A nanobody against an HTH HARE-type domain

The starting design is a nanobody (VHH) that sits mainly through its CDR3 loop on the helices and loops of an HTH HARE-type domain-containing protein from Bacteroidota. All structures and outcomes here come from computer prediction, not measurement.

Target sequence, possibly one domain of the protein: MLNKLTLHEAIIEVLESKPGKKATTQEIASEINSKKLYIRKDKQQLPAYQVMMRTKLAKGRYHHLFDFMEPDIVKLKNIYTLK

Starting nanobody: QVQLVESGGGLVQAGDSLRLSCAASGRTDSLGIVGWFRQALGKEREFVAVIKLSDGKTYYTDSVKGRFTISRDNAKNTVYLQMNSLKPEDTAVYYCARSPLRTLYLAALEELYRYWGQGTQVTVSS

Backbone model:
Amino acid sequence: MLNKLTLHEAIIEVLESKPGKKATTQEIASEINSKKLYIRKDKQQLPAYQVMMRTKLAKGRYHHLFDFMEPDIVKLKNIYTLK
Amino acid sequence: QVQLVESGGGLVQAGDSLRLSCAASGRTDSLGIVGWFRQALGKEREFVAVIKLSDGKTYYTDSVKGRFTISRDNAKNTVYLQMNSLKPEDTAVYYCARSPLRTLYLAALEELYRYWGQGTQVTVSS
């Protein structure tokens, strides 16, 4: 499907509407699941640790989009925002 | 899956207008965003304008506000860029690009656009 979101895209969609553009990994996973923004191949609920793995780990692939603040907060980086 | 084709570029004089079209084919719907980017010779490609397909909300880079208008016709799977009061500094190859994101927050980031057209040249002579 053209508009099926990848996990990092779904995380962006959740965070853009949050105060400070940040939320906990659990809050992010819950909203992704409830709004079905991203659906796993096995159809299981997205766990919070997978949000952490995508934003903090993933060999740094997404560090230009997200800041991770221990223990569990993900924030969108400001340097890519539209004025 | 989705192909984008720009058209409407050409050579015009300063003060003239042009209308660019971005036609989408393949598996399309009315979700996501479509942006226009441009690249002048020897420069980095830069964001110009974006439209959210579902509700028509738009955003423009400062240098084109008041002169350029982005619009969509979802029935034709086409997005337009109406360029008025053209200036020599608008000379560039113009690209349309499409992203599944539904927010304009990071719409200037090229990496978030999944599909790109091949570009159309706009040349504005003084």

Numbering is sequential along each chain, without an antibody scheme. The binder's Leu106 and Leu112 cover target Ile12, nearby CDR3 residues meet target Glu9, Glu13 and Glu16, and the flanks reach both ends of the target chain. Every swap is made in the binder, on the current lead, which is the best design so far.

Problem 1. In CDR3, Leu101 lies against target Glu9 and Glu13, Leu109 touches target Tyr80, and Arg114 bonds to the target's Lys4 backbone and Glu9. What do L101S, L109W and R114M do together?

Solution. The modelled interface deteriorates sharply, leaving no reliable pose. Losing arginine's salt bridge, shrinking one leucine or enlarging the other could each be responsible.

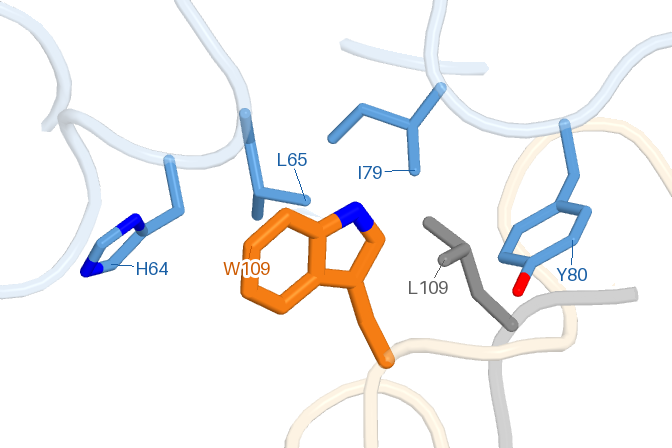
L109W near target His64, Leu65, Ile79 and Tyr80, with the old side chain gray, the new orange and target residues blue. Only one of the repeated predictions is pictured each time, with dashes for its possible hydrogen bonds; some don't hold up in repeat predictions, and the text doesn't count them.

Problem 2. Thr103 in CDR3 touches and hydrogen-bonds to target Glu16. How does T103S fare?

Solution. It scores about level with the current lead and is not kept. Serine preserves both contacts, suggesting that threonine's methyl group adds little in this pose.

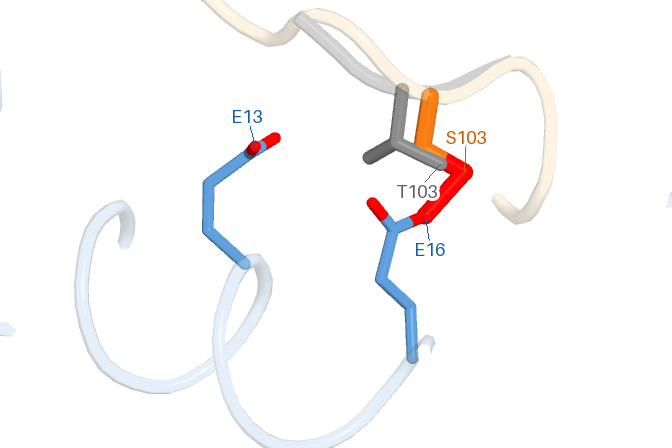
T103S beside target Glu13 and Glu16.

Problem 3. Leu31 in CDR1 grazes target Asn3, and Leu112 in CDR3 rests on target Ile12. What follows from L31T with L112V?

Solution. The pair is expected to hurt badly, and the binder cannot be placed with confidence. Shorter valine may leave Ile12 exposed, or either swap may unsettle the binder's loops.

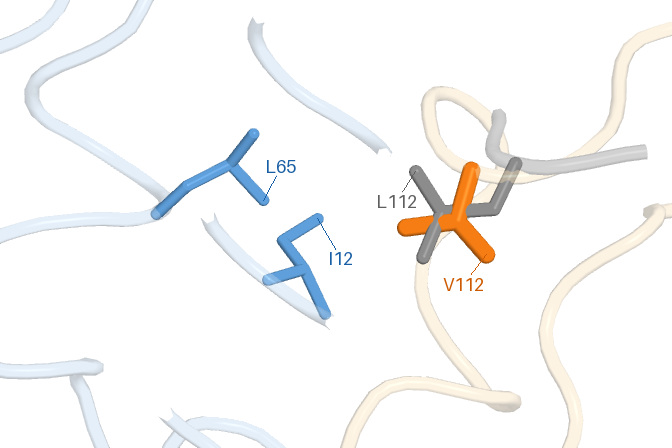
L112V near target Ile12 and Leu65.

Problem 4. Pro100 in CDR3 sits against target Leu5. What does P100N change?

Solution. Predicted affinity hardly moves, so proline stays. Asparagine hydrogen-bonds to the target's Lys4 backbone, and binder Asp29 gains a salt bridge to that lysine. These polar gains may just offset the lost packing.

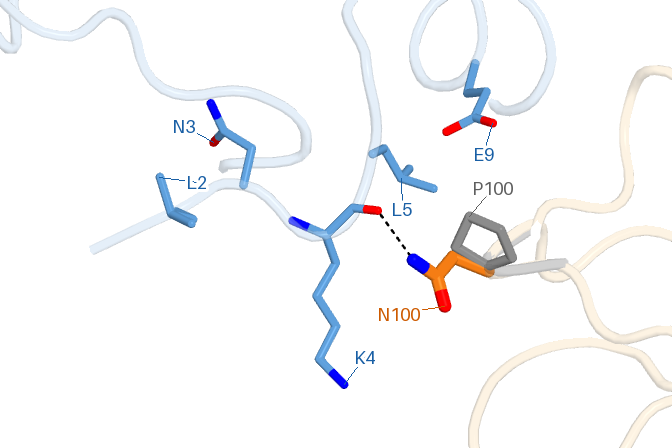
P100N with target Lys4, Leu5 and Glu9.

Problem 5. Tyr105 in CDR3 spans target Glu16, Lys21, Leu76 and Thr81. How does Y105W compare?

Solution. The modelled interface is about as good, and the swap is dropped. Tryptophan keeps those contacts except Thr81, so a larger ring seems to offer nothing extra.

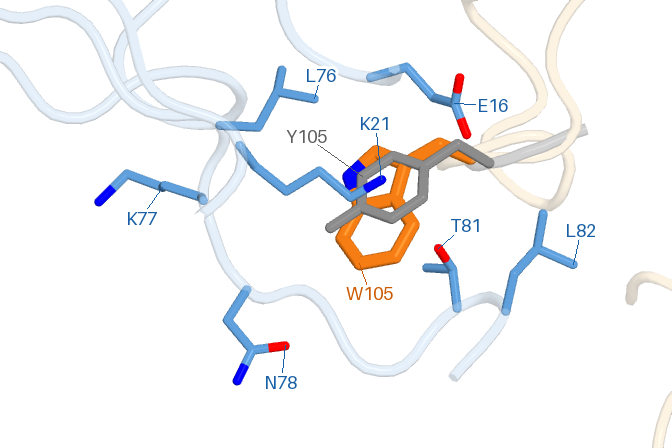
Y105W among target Glu16, Lys21, Leu76 and Thr81.

Problem 6. Tyr59 in CDR2 touches target Leu82 and Lys83, bonding to the latter's backbone. In CDR3, the Arg102 backbone bonds to target Glu13, and Tyr105 covers the patch around target Lys21. What comes of Y59F, R102H and Y105D?

Solution. This design scores far above the current lead and replaces it. The pose shifts: Phe59 meets target Tyr80, and His102 adds a side-chain hydrogen bond to target Glu13. Asp105, though near the like charge of target Glu16, forms a salt bridge with target Lys21, touches Asn78 and pairs backbones with Ile79. Binder Thr103 and Leu109 now reach target Ile12 and Ile79, respectively. The new seating probably suits the target's loop better, but no single swap can be credited.

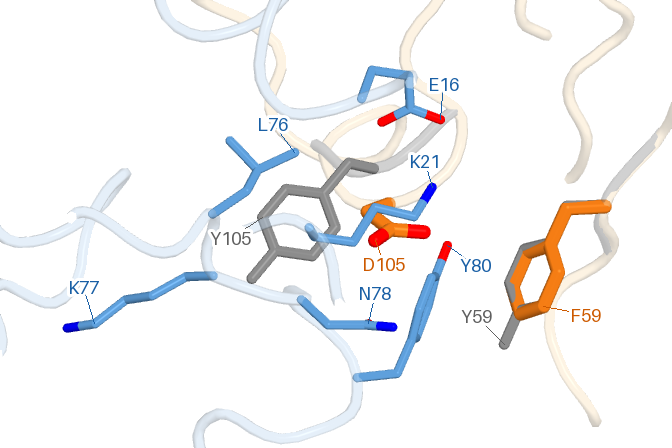
Y105D and Y59F near target Lys21, Asn78 and Tyr80, with the old binder overlaid on the new pose.

Problem 7. Asp29 in CDR1 brushes target Lys4, while Arg98 in CDR3 now lacks a lasting target contact. Do D29F and R98W matter?

Solution. They are expected to help, and both are carried forward. Neither new residue holds a stable contact with the target, so contacts do not explain the gain.

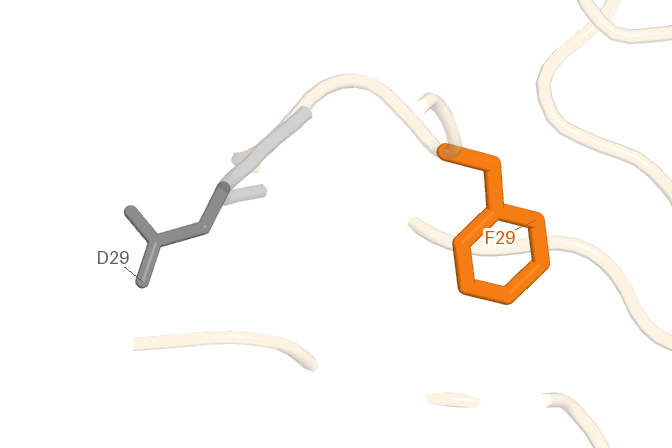
D29F, with the old binder overlaid on the new pose and no target residue close enough to draw.

Problem 8. Phe59 in CDR2 leans on target Tyr80, and His102 in CDR3 bonds to target Glu13 through backbone and side chain. What about F59I with H102Y?

Solution. Together they are expected to reduce affinity greatly. Ile59 touches target Tyr80 and Leu82, while Tyr102 lies against Glu13 with only the backbone bond. Contacts appear at target Asn3, but binder Asp105 leaves target Asn78 and binder Ala108 loses its backbone bond to Tyr80. The lost hydrogen bonds may outweigh the additions.

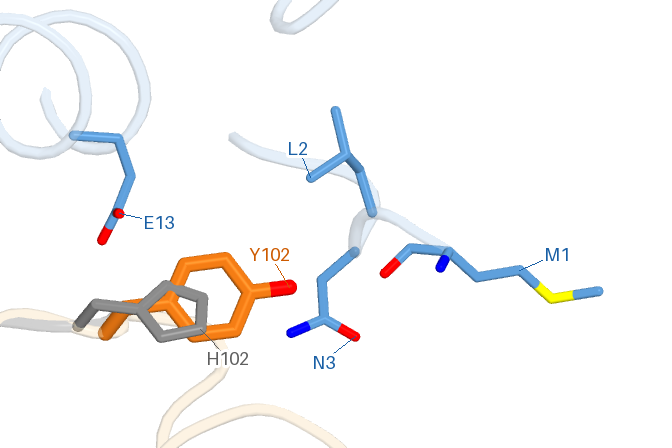
H102Y with target Asn3 and Glu13.

Problem 9. Ala107 in CDR3 only skims target Tyr80. What does A107P do?

Solution. The variant scores far below the current lead and has no dependable pose. Proline restricts the backbone and removes its amide hydrogen, which probably distorts this stretch of CDR3.

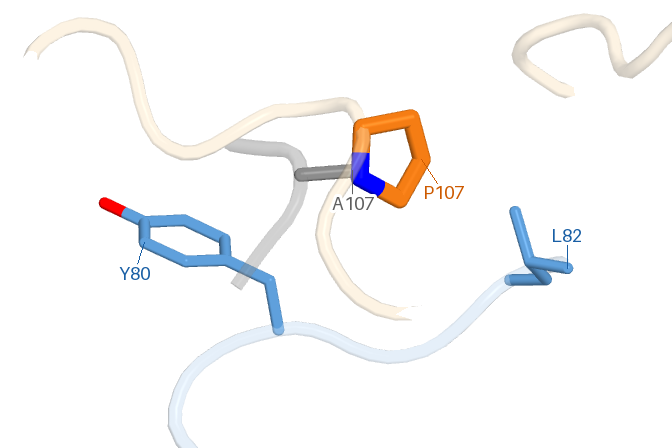
A107P near target Tyr80 and Leu82.

Problem 10. In CDR3, Leu104 lightly touches target Glu16 and Tyr80, and Asp105 engages target Lys21, Asn78 and Ile79. How do L104Y and D105R fare?

Solution. The modelled interface deteriorates greatly. Tyr104 merely grazes target Leu82. Arg105 lies against target Glu16 and the like-charged Lys21, and its backbone pairs with target Thr81 instead of Ile79. Repulsion and this slipped pairing are plausible causes, though neither swap is tested alone.

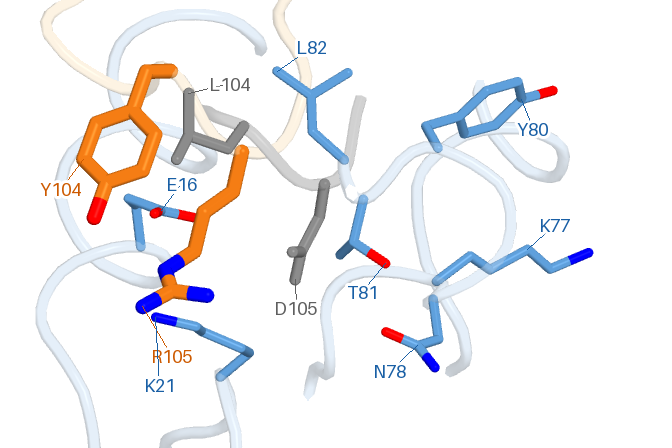
D105R and L104Y near target Glu16, Lys21, Thr81 and Leu82.

Problem 11. Lys52 in CDR2 only just reaches target Glu16. What is the effect of K52R?

Solution. The swap is expected to enhance affinity and joins the current lead. Arg52 forms a salt bridge with Glu16, and binder Leu106 gains contact with target Leu65. Arginine's longer reach and broader charged group likely close the gap.

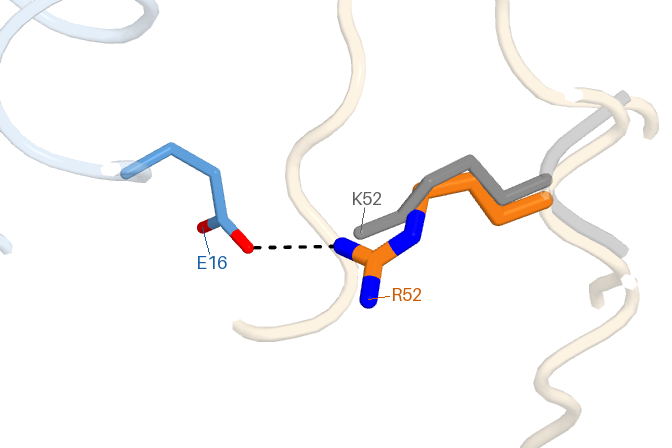
K52R beside target Glu16.

Problem 12. In CDR3, Asp105 now hydrogen-bonds to target Asn78 and Ile79, Glu111 to target His64, and Arg114 holds target Lys4 and Glu9. What happens with D105W, E111Y and R114F?

Solution. They are expected to hurt severely, and no convincing pose emerges. Replacing charged side chains with bulky rings probably removes polar anchors, although the blame cannot be divided.

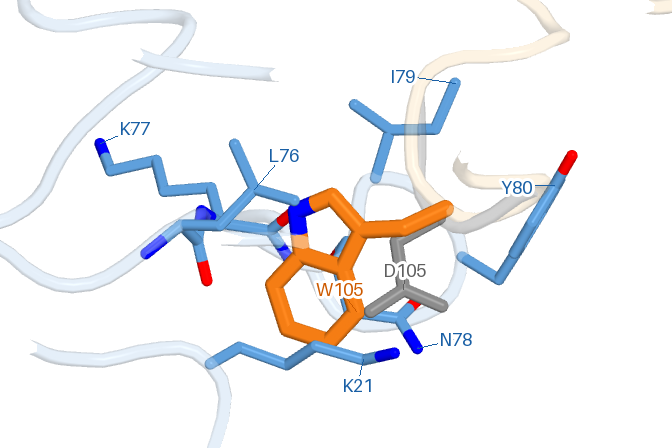
D105W near target Lys21, Asn78 and Ile79, with the variant overlaid on the earlier pose.

Problem 13. His102 and Glu111 in CDR3 hydrogen-bond to target Glu13 and His64, respectively. How does H102N with E111L compare?

Solution. It scores far below the current lead, with its placement uncertain. Leucine's side chain cannot hydrogen-bond, and asparagine may be too short to stand in for histidine.

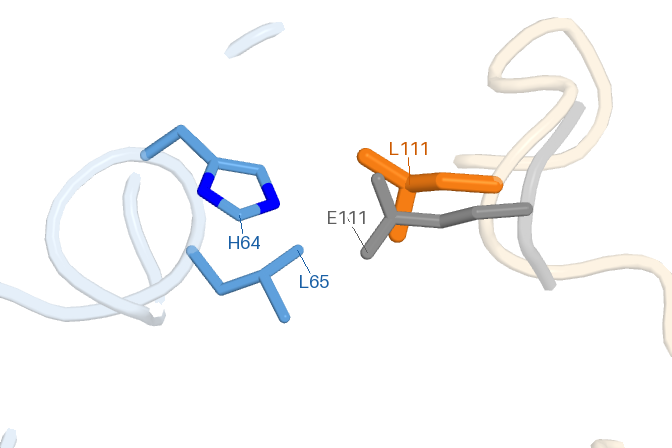
E111L beside target His64 and Leu65.

Problem 14. With the same bonds to target Glu13 and His64 as the starting point, what do H102Q and E111Q do?

Solution. The modelled interface deteriorates steeply, again without a trustworthy pose. Glutamine can hydrogen-bond, so polarity alone seems insufficient. Histidine's shape, glutamate's charge or both may matter.

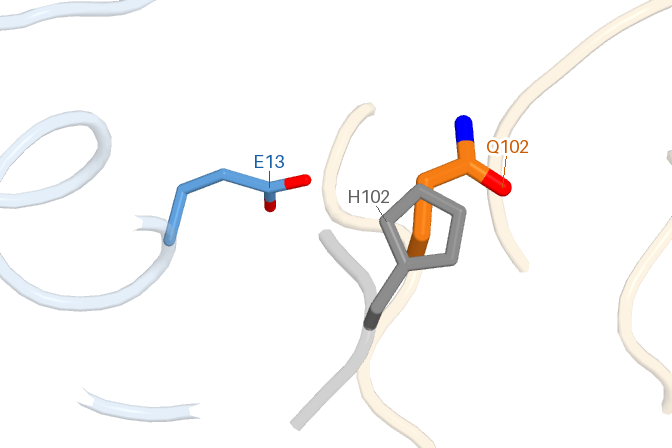
H102Q beside target Glu13.

Problem 15. Thr103 in CDR3 now rests against target Ile12. What does T103H bring?

Solution. It is expected to reduce affinity sharply, and no pose is well supported. Since serine is tolerated in the earlier pose, the likely trouble is a ring too large to fit against the target helix.

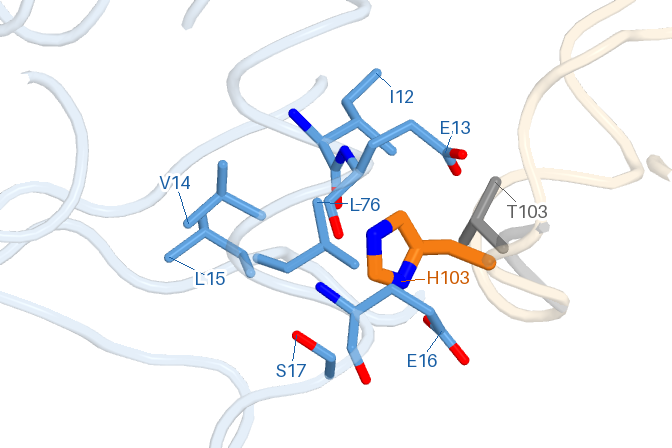
T103H near target Ile12, Glu13 and Glu16, with the variant overlaid on the earlier pose.

Problem 16. In CDR3, Leu106 nestles among target Ile12, Leu65, Leu76 and Lys77, and Leu109 touches target Ile79. How does a trial of L106I and L109F turn out?

Solution. The pair scores far below the current lead. Ile106 loses target Leu65, Phe109 spreads onto target His64 and Leu65, and binder Thr103 bonds to target Glu16, while binder Leu104 loses its backbone bond to target Tyr80. The altered shapes may push CDR3 out of its close fit.

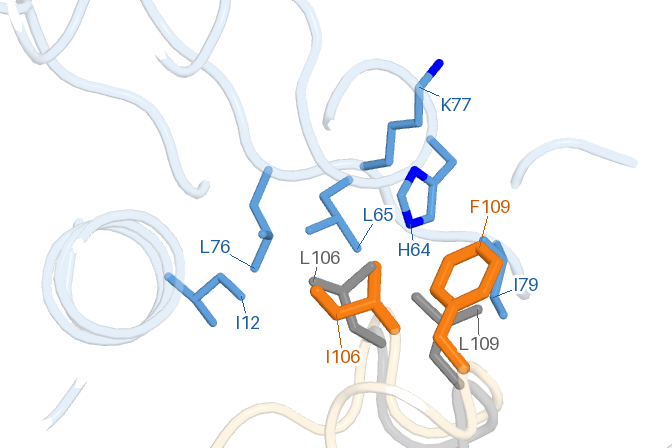
L106I and L109F among target Ile12, His64, Leu65 and Ile79.

The best design comes from trial 11, carries D29F, K52R, Y59F, R98W, R102H and Y105D, and scores far above the start.

Final nanobody: QVQLVESGGGLVQAGDSLRLSCAASGRTFSLGIVGWFRQALGKEREFVAVIRLSDGKTFYTDSVKGRFTISRDNAKNTVYLQMNSLKPEDTAVYYCAWSPLHTLDLAALEELYRYWGQGTQVTVSS

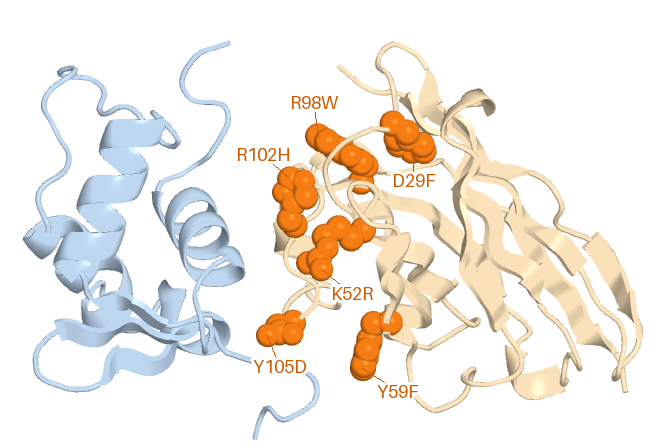
The final complex, with the target pale blue, the binder pale orange and side chains that differ from the start as orange spheres.

The predictions favor a closely fitted hydrophobic center. Binder Leu101, Thr103 and Leu106 surround target Ile12, with Leu106 also reaching target Leu65 and Leu76. Binder Leu109 meets target Ile79, and binder Phe47 and Phe59 meet target Tyr80.

Around that center they favor specific polar partners: binder Arg52 for target Glu16, His102 for target Glu13, Arg114 for target Glu9, Glu111 for target His64 and Asp105 for target Asn78, with CDR3 backbone bonds to target Ile79 and Tyr80. Of these, only Arg52 is supported by a swap made alone. Binder Phe29 and Trp98 are favored as a pair, for unclear reasons.

The predictions argue against proline at binder position 107 and bulk at 103. Less certainly, because those swaps come in groups, they also discourage positive charge at 105, reshaping the CDR3 leucines that face the target, and replacing the polar partners.